Interviewer: How does the starting nanobody sit on its target, a DUF4359 domain-containing protein from Edaphocola?

Target, possibly one domain of the protein: MKKWFAFLIIFILTGLTMWLTNPGQDKHEKAVAKAITEALSEEKVRLTEAGSLPPMLKELNEDMLDMMISPLVNQSVTREDYVVYSLTRLKLGAEDHRVGIGLFGKVFIAPQLKTTIKDNIQQYLK

Starting nanobody: QVQLQESGGGLVQAGGSLRLSCKASGITVSDYIMTWYRQAPGKERELVALIVVDGGSRTVDSVKGRFTISRDNVQNTVYLEMNNLKPEDTAVYYCNALNILRQLNYWGQGTQVTVSS

Backbone model:
Amino acid sequence: MKKWFAFLIIFILTGLTMWLTNPGQDKHEKAVAKAITEALSEEKVRLTEAGSLPPMLKELNEDMLDMMISPLVNQSVTREDYVVYSLTRLKLGAEDHRVGIGLFGKVFIAPQLKTTIKDNIQQYLK
Amino acid sequence: QVQLQESGGGLVQAGGSLRLSCKASGITVSDYIMTWYRQAPGKERELVALIVVDGGSRTVDSVKGRFTISRDNVQNTVYLEMNNLKPEDTAVYYCNALNILRQLNYWGQGTQVTVSS
Repeated sequence: MKKWFAFLIIFILTGLTMWLTNPGQDKHEKAVAKAITEALSEEKVRLTEAGSLPPMLKELNEDMLDMMISPLVNQSVTREDYVVYSLTRLKLGAEDHRVGIGLFGKVFIAPQLKTTIKDNIQQYLK
Repeated sequence: QVQLQESGGGLVQAGGSLRLSCKASGITVSDYIMTWYRQAPGKERELVALIVVDGGSRTVDSVKGRFTISRDNVQNTVYLEMNNLKPEDTAVYYCNALNILRQLNYWGQGTQVTVSS
């Protein structure tokens, strides 16, 4: 009986905490922007070492990359609210993709997003 | 369907000024990274200036202080104001619209700028 009551209390407190810390739209947007900016910065280093750096990346430092990306992200990210957690959807190409999940105050972005962005860089930033 | 139309090029004497226009249809310029490139005969295409979605802009060092990029969202048009033109600015100037997340990349046909000494 006391074990059952303790399990119920823990369940309720966990749910309340998840509800109170469920990340908002702003945190979802920032997490996506950070991931994409990191992908661009990583690819800039790789292309510089390969001697094939596109002119747009050559002219942009990290602050300018973020300034380039954040507004695009803000118009492309949708937070799906599930009360105690939330999902990050990003319009990428013609389709929406689930790229992350928000819970316990933090947004976790799928590693596949960076791979997709790096592939797009070589196609579009020649 | 999507079209970028450059205009405002021509022949001008060194020290003169031109304003290039890039009128867009089928897209909204404020949703794109708008870039001016130029290509001189026998040379590779080079970036000149860009303006990002929130209105921040940058010009390359070779034209800094002489060229200014701007955007008019009501007219759906991007401008390149070129002052103190030099013969080395002679090129075909191209307008580009890029949205890397939507994977959309559009080019105009180009406008000739010729600067005589």

Designer: Its CDR1 and CDR2 loops meet a largely hydrophobic helical surface around target Met68, Pro71 and Leu72, while CDR3 reaches target Val73, Gly93 and Tyr124. Numbering is sequential along each chain. All structures and binding outcomes here are computed, and none has been tested experimentally.

Interviewer: What happens with Asp54Tyr, Asn99Met, Ile100Ser and Leu101Ile together?

Designer: Originally, Asp54 touches target Pro71, Asn99 grazes Leu72 and Ile100 meets Leu125. Leu101 lies against target Leu72, Val73 and Leu92, with a backbone hydrogen bond to Gly93. Predicted affinity decreases sharply. The pose shifts, Ser100 leaves target Leu125, and Ile101 loses the hydrophobic contacts and the bond. Weaker CDR3 anchoring is plausible, though no edit is isolated.

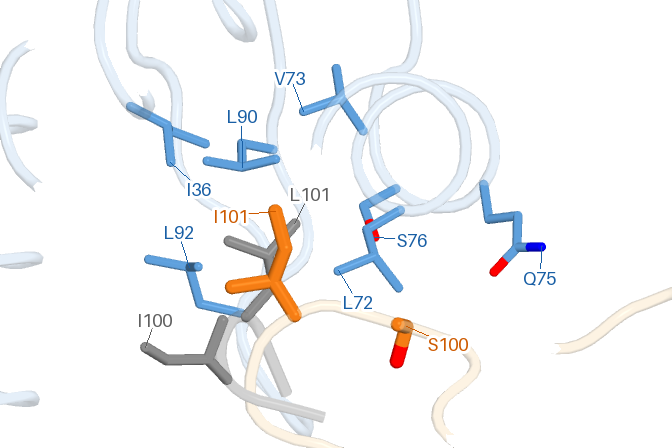
Leu101Ile and Ile100Ser near target Leu72, Val73 and Leu92, with old side chains gray, new ones orange and target residues blue. Only one of the repeated predictions is pictured each time, with dashes for its possible hydrogen bonds; the text goes by what most predictions agree on, which may be fewer bonds.

Interviewer: And Arg58Ile, Leu98Arg, Asn99His and Arg102His, again from the start?

Designer: Arg58 touches target Met64, and Leu98 touches Met56 and Tyr124. Asn99 only brushes target Leu72, as Arg102 does Lys91 and Gly93. Predicted affinity increases, making this the current lead. Ile58 adds target Leu60, and Arg98 hydrogen-bonds to the backbone of Leu125 and Lys126. His99 bonds to target Gln75 and His102 to Ser76. Polar anchors around a hydrophobic patch probably help, but the edits share the credit.

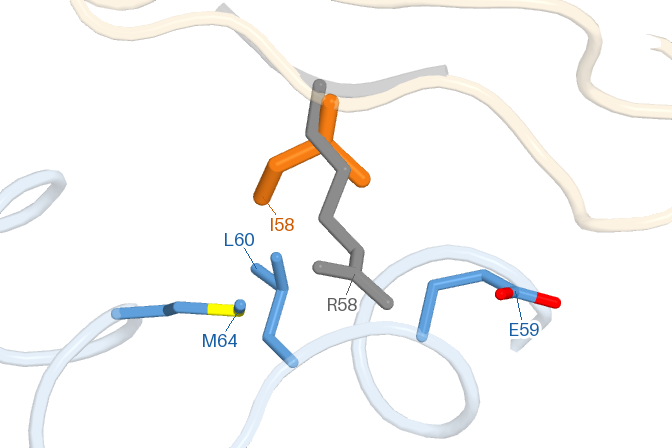
Arg58Ile beside target Glu59, Leu60 and Met64.

Interviewer: What does His102Glu do to that design?

Designer: His102 rests against target Lys91 while bonding to Ser76. With glutamate, predicted affinity is lower. A salt bridge to Lys91 forms, but the Ser76 bond disappears, as does binder His99's bond to target Gln75. The charge pair apparently cannot repay those losses.

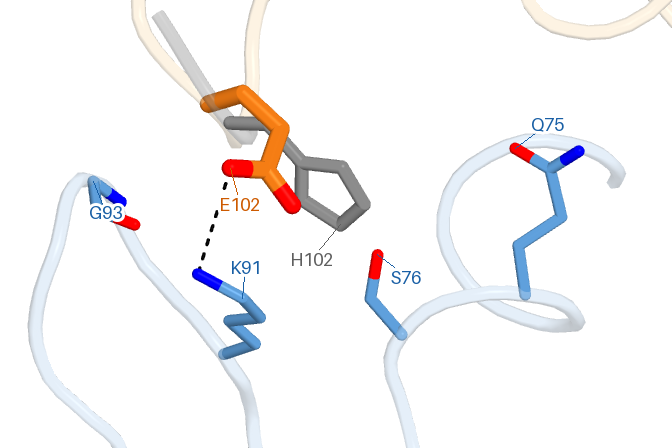
His102Glu near target Ser76 and Lys91.

Interviewer: How about Ile100Tyr?

Designer: In the current lead, Ile100 nestles among target Met68, Leu72, Tyr124 and Leu125. The edit is expected to reduce affinity greatly. The design has no reliable placement, so I can only suggest that a bulky ring with a hydroxyl fits this hydrophobic space poorly.

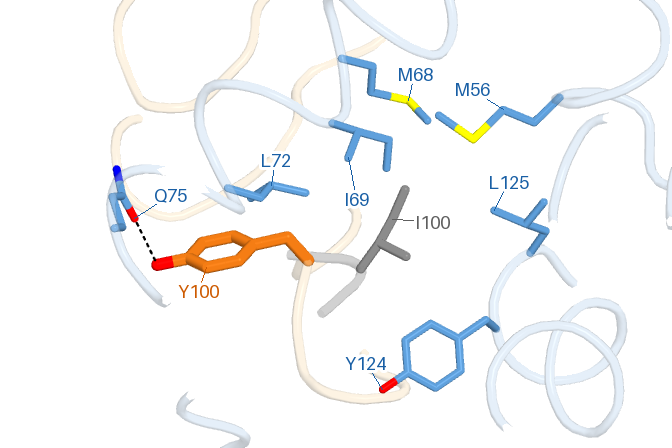
Ile100Tyr with target Met68, Leu72, Tyr124 and Leu125.

Interviewer: Next door, what about Leu101Phe?

Designer: Leu101 contacts target Ile36, Leu72, Val73 and Leu92, and its backbone bonds to Gly93. Predicted affinity decreases. Phenylalanine keeps the hydrophobic partners and adds target Ser76 and Leu90, but loses the backbone bond. Binder His99 and His102 lose their hydrogen bonds too, so the ring may nudge the loop out of alignment.

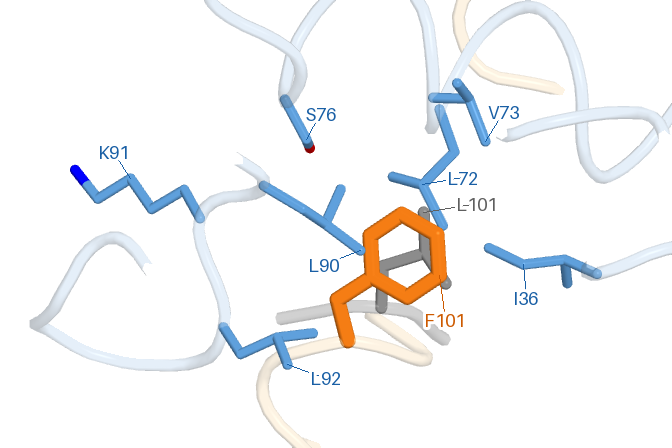
Leu101Phe among target Ile36, Leu72, Val73 and Leu92.

Interviewer: Suppose we combine Val53Tyr, Asp54Asn, Ile58Val and Ile100Leu?

Designer: Val53 and Asp54 both touch target Pro71, Ile58 covers Leu60 and Met64, and Ile100 occupies its hydrophobic space. Predicted affinity is much lower. Tyr53 stays on target Pro71, Asn54 moves to Met67, Val58 trades Leu60 for Glu59, and Leu100 loses Leu72 and Tyr124. Side-chain shape may matter even in mild substitutions, though no single edit can be blamed.

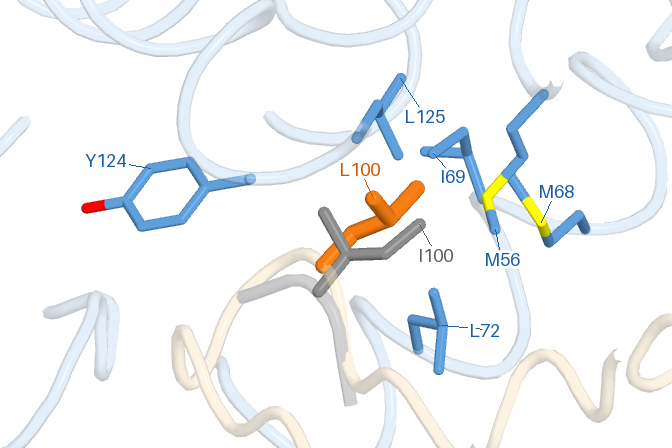
Ile100Leu near target Met68, Leu72, Tyr124 and Leu125.

Interviewer: What does Asn105Met bring?

Designer: In the current lead, Asn105 merely skims target Lys126. The edit is expected to enhance affinity and is carried forward. Met105 lies against target Tyr124, whose aromatic ring suits a flexible hydrophobic partner. Binder Tyr37 and Arg98 also gain bonds to the backbone of target Lys126 and Tyr124, respectively, suggesting a better-secured target tail.

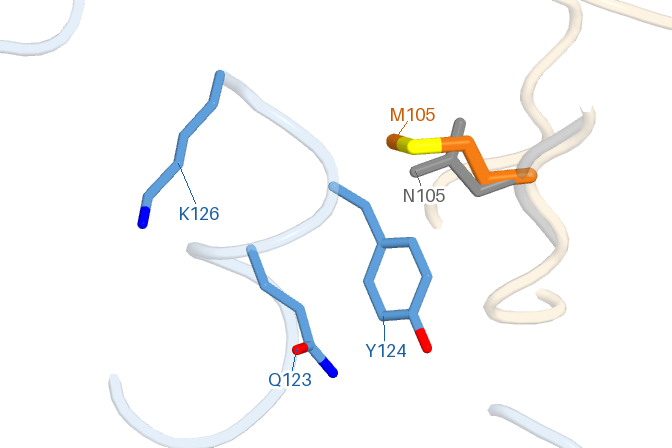
Asn105Met beside target Tyr124 and Lys126.

Interviewer: And Ile33Met, Val53Arg, Asp54Ser and Leu104Met?

Designer: Ile33 contacts target Met68 and Leu72, Val53 and Asp54 meet Pro71, and Leu104 brushes Tyr124. Predicted affinity decreases steeply, and no trustworthy pose emerges. A large charged group beside target Pro71 could be unfavorable, but there are no dependable contacts to confirm that.

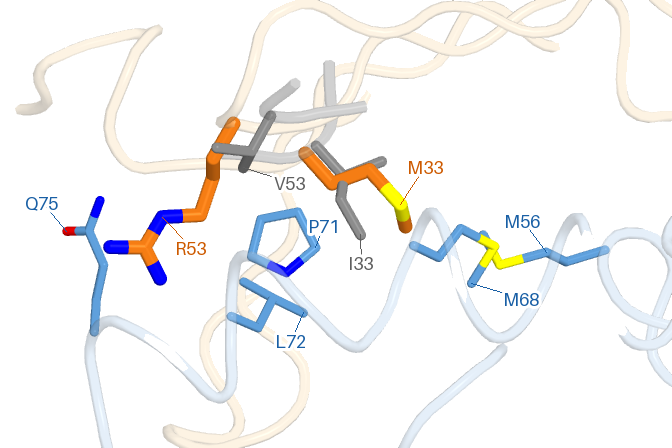
Val53Arg and Ile33Met near target Met68, Pro71 and Leu72.

Interviewer: How does His102Gln fare?

Designer: His102 still holds target Ser76 and Lys91. Predicted affinity is lower with glutamine, which only grazes target Gly93. Alongside the glutamate result, this suggests that hydrogen-bonding ability is insufficient without histidine's shape.

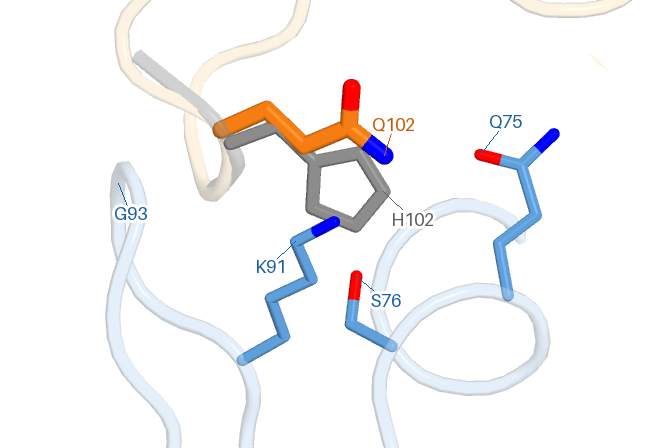
His102Gln near target Ser76, Lys91 and Gly93.

Interviewer: What about Asp31Asn in CDR1?

Designer: Asp31 hydrogen-bonds to target Gln75 in the current lead. Predicted affinity is essentially unchanged, and aspartate stays. Asn31 makes the same bond, so the charge seems dispensable.

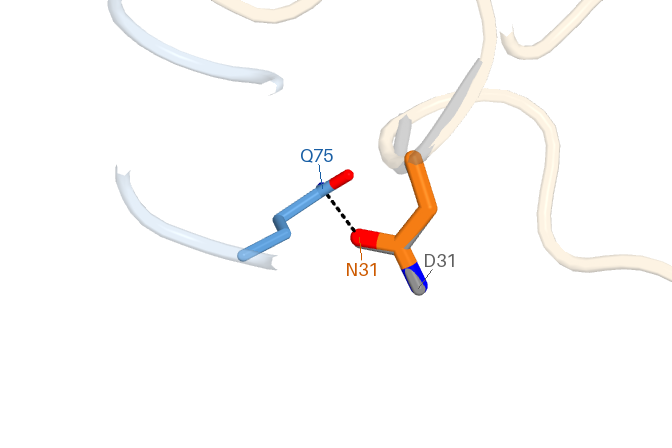
Asp31Asn beside target Gln75.

Interviewer: What follows from Asp54Asn, Ile58Arg, His102Gln and Gln103Tyr?

Designer: Asp54 touches target Pro71, Ile58 meets Leu60 and Met64, and His102 holds Ser76 and Lys91. Gln103 contacts target Gly93 and Tyr124, with a backbone bond to the latter. The combination is expected to reduce affinity substantially. Arg58 gains a salt bridge to target Glu59 but loses Leu60, Asn54 moves to Met67, and Tyr103 adds Leu92 and Asn120. Meanwhile, the bonds from binder positions 99 and 102 vanish, and Ile100 loses target Met68 and Tyr124. Those losses probably outweigh the gains, and His102Gln is already unfavorable alone.

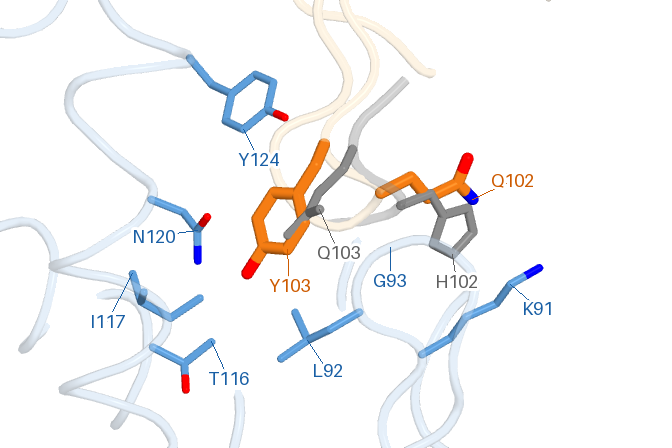
Gln103Tyr and His102Gln near target Lys91, Gly93 and Tyr124.

Interviewer: And Arg98Trp alone?

Designer: Arg98 touches target Met56 and bonds to the backbone of Tyr124 and Lys126. Predicted affinity is far lower. Tryptophan contacts target Met56 and Met68 but makes neither bond, and binder Asp31, Tyr37 and His99 lose theirs as well. Arginine's long reach and hydrogen-bond donors seem better suited to the target's tail.

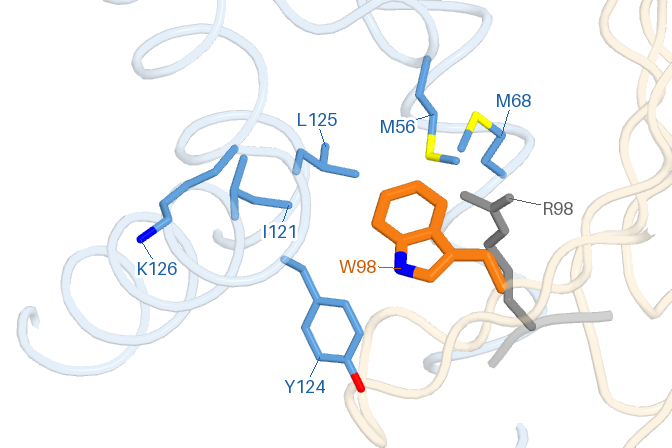
Arg98Trp near target Met56, Met68, Tyr124 and Lys126.

Interviewer: What does Val52Ile do?

Designer: Val52 sits against target Met68. Predicted affinity holds about steady, so valine remains. Isoleucine also reaches target Met67, suggesting room for an extra carbon but little benefit from it.

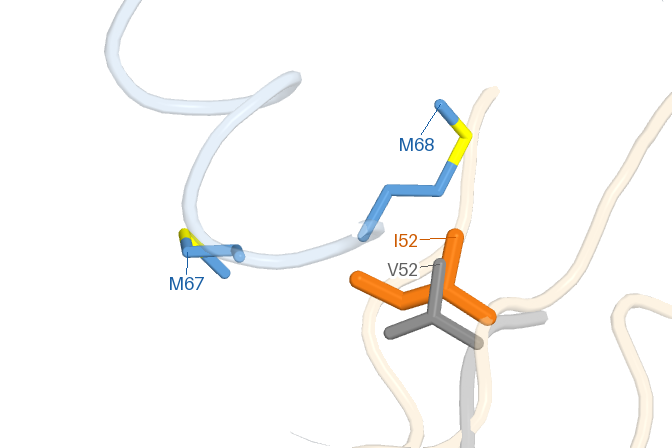
Val52Ile beside target Met67 and Met68.

Interviewer: How about Ile33Thr?

Designer: Ile33 spans target Met68 and Leu72. Predicted affinity increases, and this becomes the current lead. Threonine keeps only Met68. Binder Ile58 gains target Met67, Ile100 exchanges Met68 and Leu72 for Ile69, and Asp31 loses its bond to Gln75. A smaller side chain may let the loops settle differently, but the contacts do not clearly explain the gain.

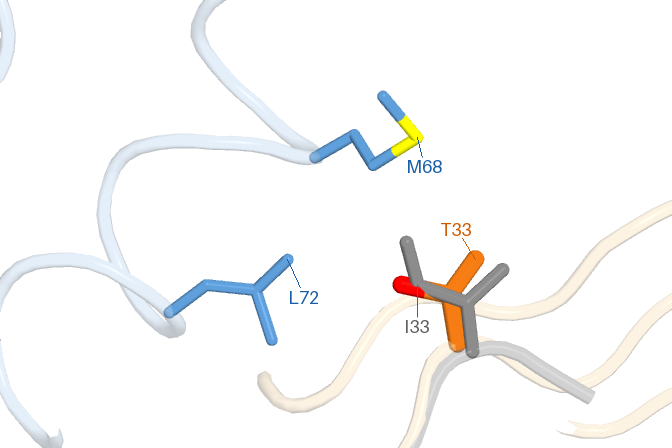
Ile33Thr beside target Met68 and Leu72.

Interviewer: What happens with Ser30Leu, Arg98Gln, Ile100His and Leu104Ala?

Designer: Ser30 skims target Gln75, and Leu104 skims Tyr124. Arg98 holds target Met56 and the Lys126 backbone, while Ile100 lies among Ile69, Ile121, Tyr124 and Leu125. Predicted affinity decreases greatly, and the binding mode is uncertain. Shortening residue 98 and making residue 100 polar are plausible causes, although neither is isolated here.

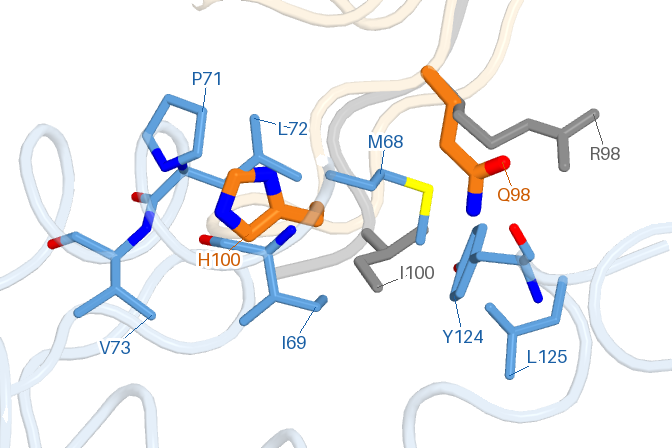
Ile100His and Arg98Gln, laid onto the earlier design's pose, near target Ile69, Leu72, Tyr124 and Leu125.

Interviewer: Which design comes out best overall?

Designer: The one carrying Ile33Thr, Arg58Ile, Leu98Arg, Asn99His, Arg102His and Asn105Met. Its predicted affinity is far higher than the start's, and its interface is modelled with confidence.

Its sequence: QVQLQESGGGLVQAGGSLRLSCKASGITVSDYTMTWYRQAPGKERELVALIVVDGGSITVDSVKGRFTISRDNVQNTVYLEMNNLKPEDTAVYYCNARHILHQLMYWGQGTQVTVSS

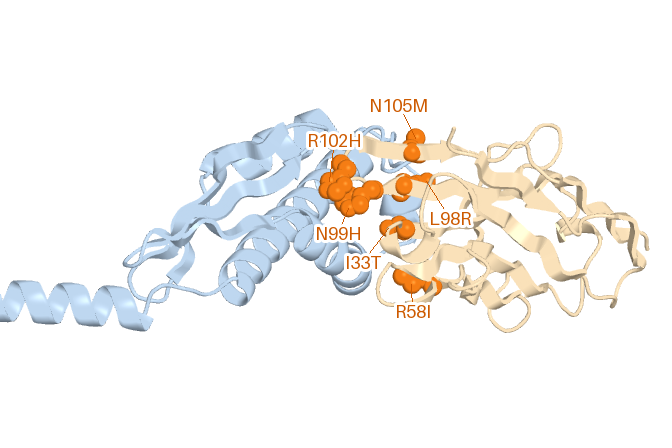
The whole final complex, with the target pale blue, the binder pale orange and side chains that differ from the start as orange spheres.

Interviewer: So what does this target want from a binder?

Designer: The predictions favor a hydrophobic CDR3 center with polar anchors around it. Binder Ile100 fits among target Ile69, Ile121, Tyr124 and Leu125, while binder Leu101 meets Ile36, Leu72 and Val73 and keeps its backbone bond to Gly93. Around them, the favored anchors are Arg98 for the target's tail backbone, His102 for target Ser76 and Lys91, and His99 for target Gln75, although residue 99 is never varied alone.

They also favor methionine at binder position 105 against target Tyr124 and threonine at 33 against Met68. Isoleucine at 58 appears to suit target Leu60, Met64 and Met67, with the caveat that it arrives alongside other edits. Binder position 31 accepts aspartate or asparagine, and 52 accepts valine or isoleucine.

The predictions argue against the bulky aromatics tried at binder positions 98, 100 and 101, and against gaining a salt bridge or extra contact at the expense of CDR3's hydrogen bonds.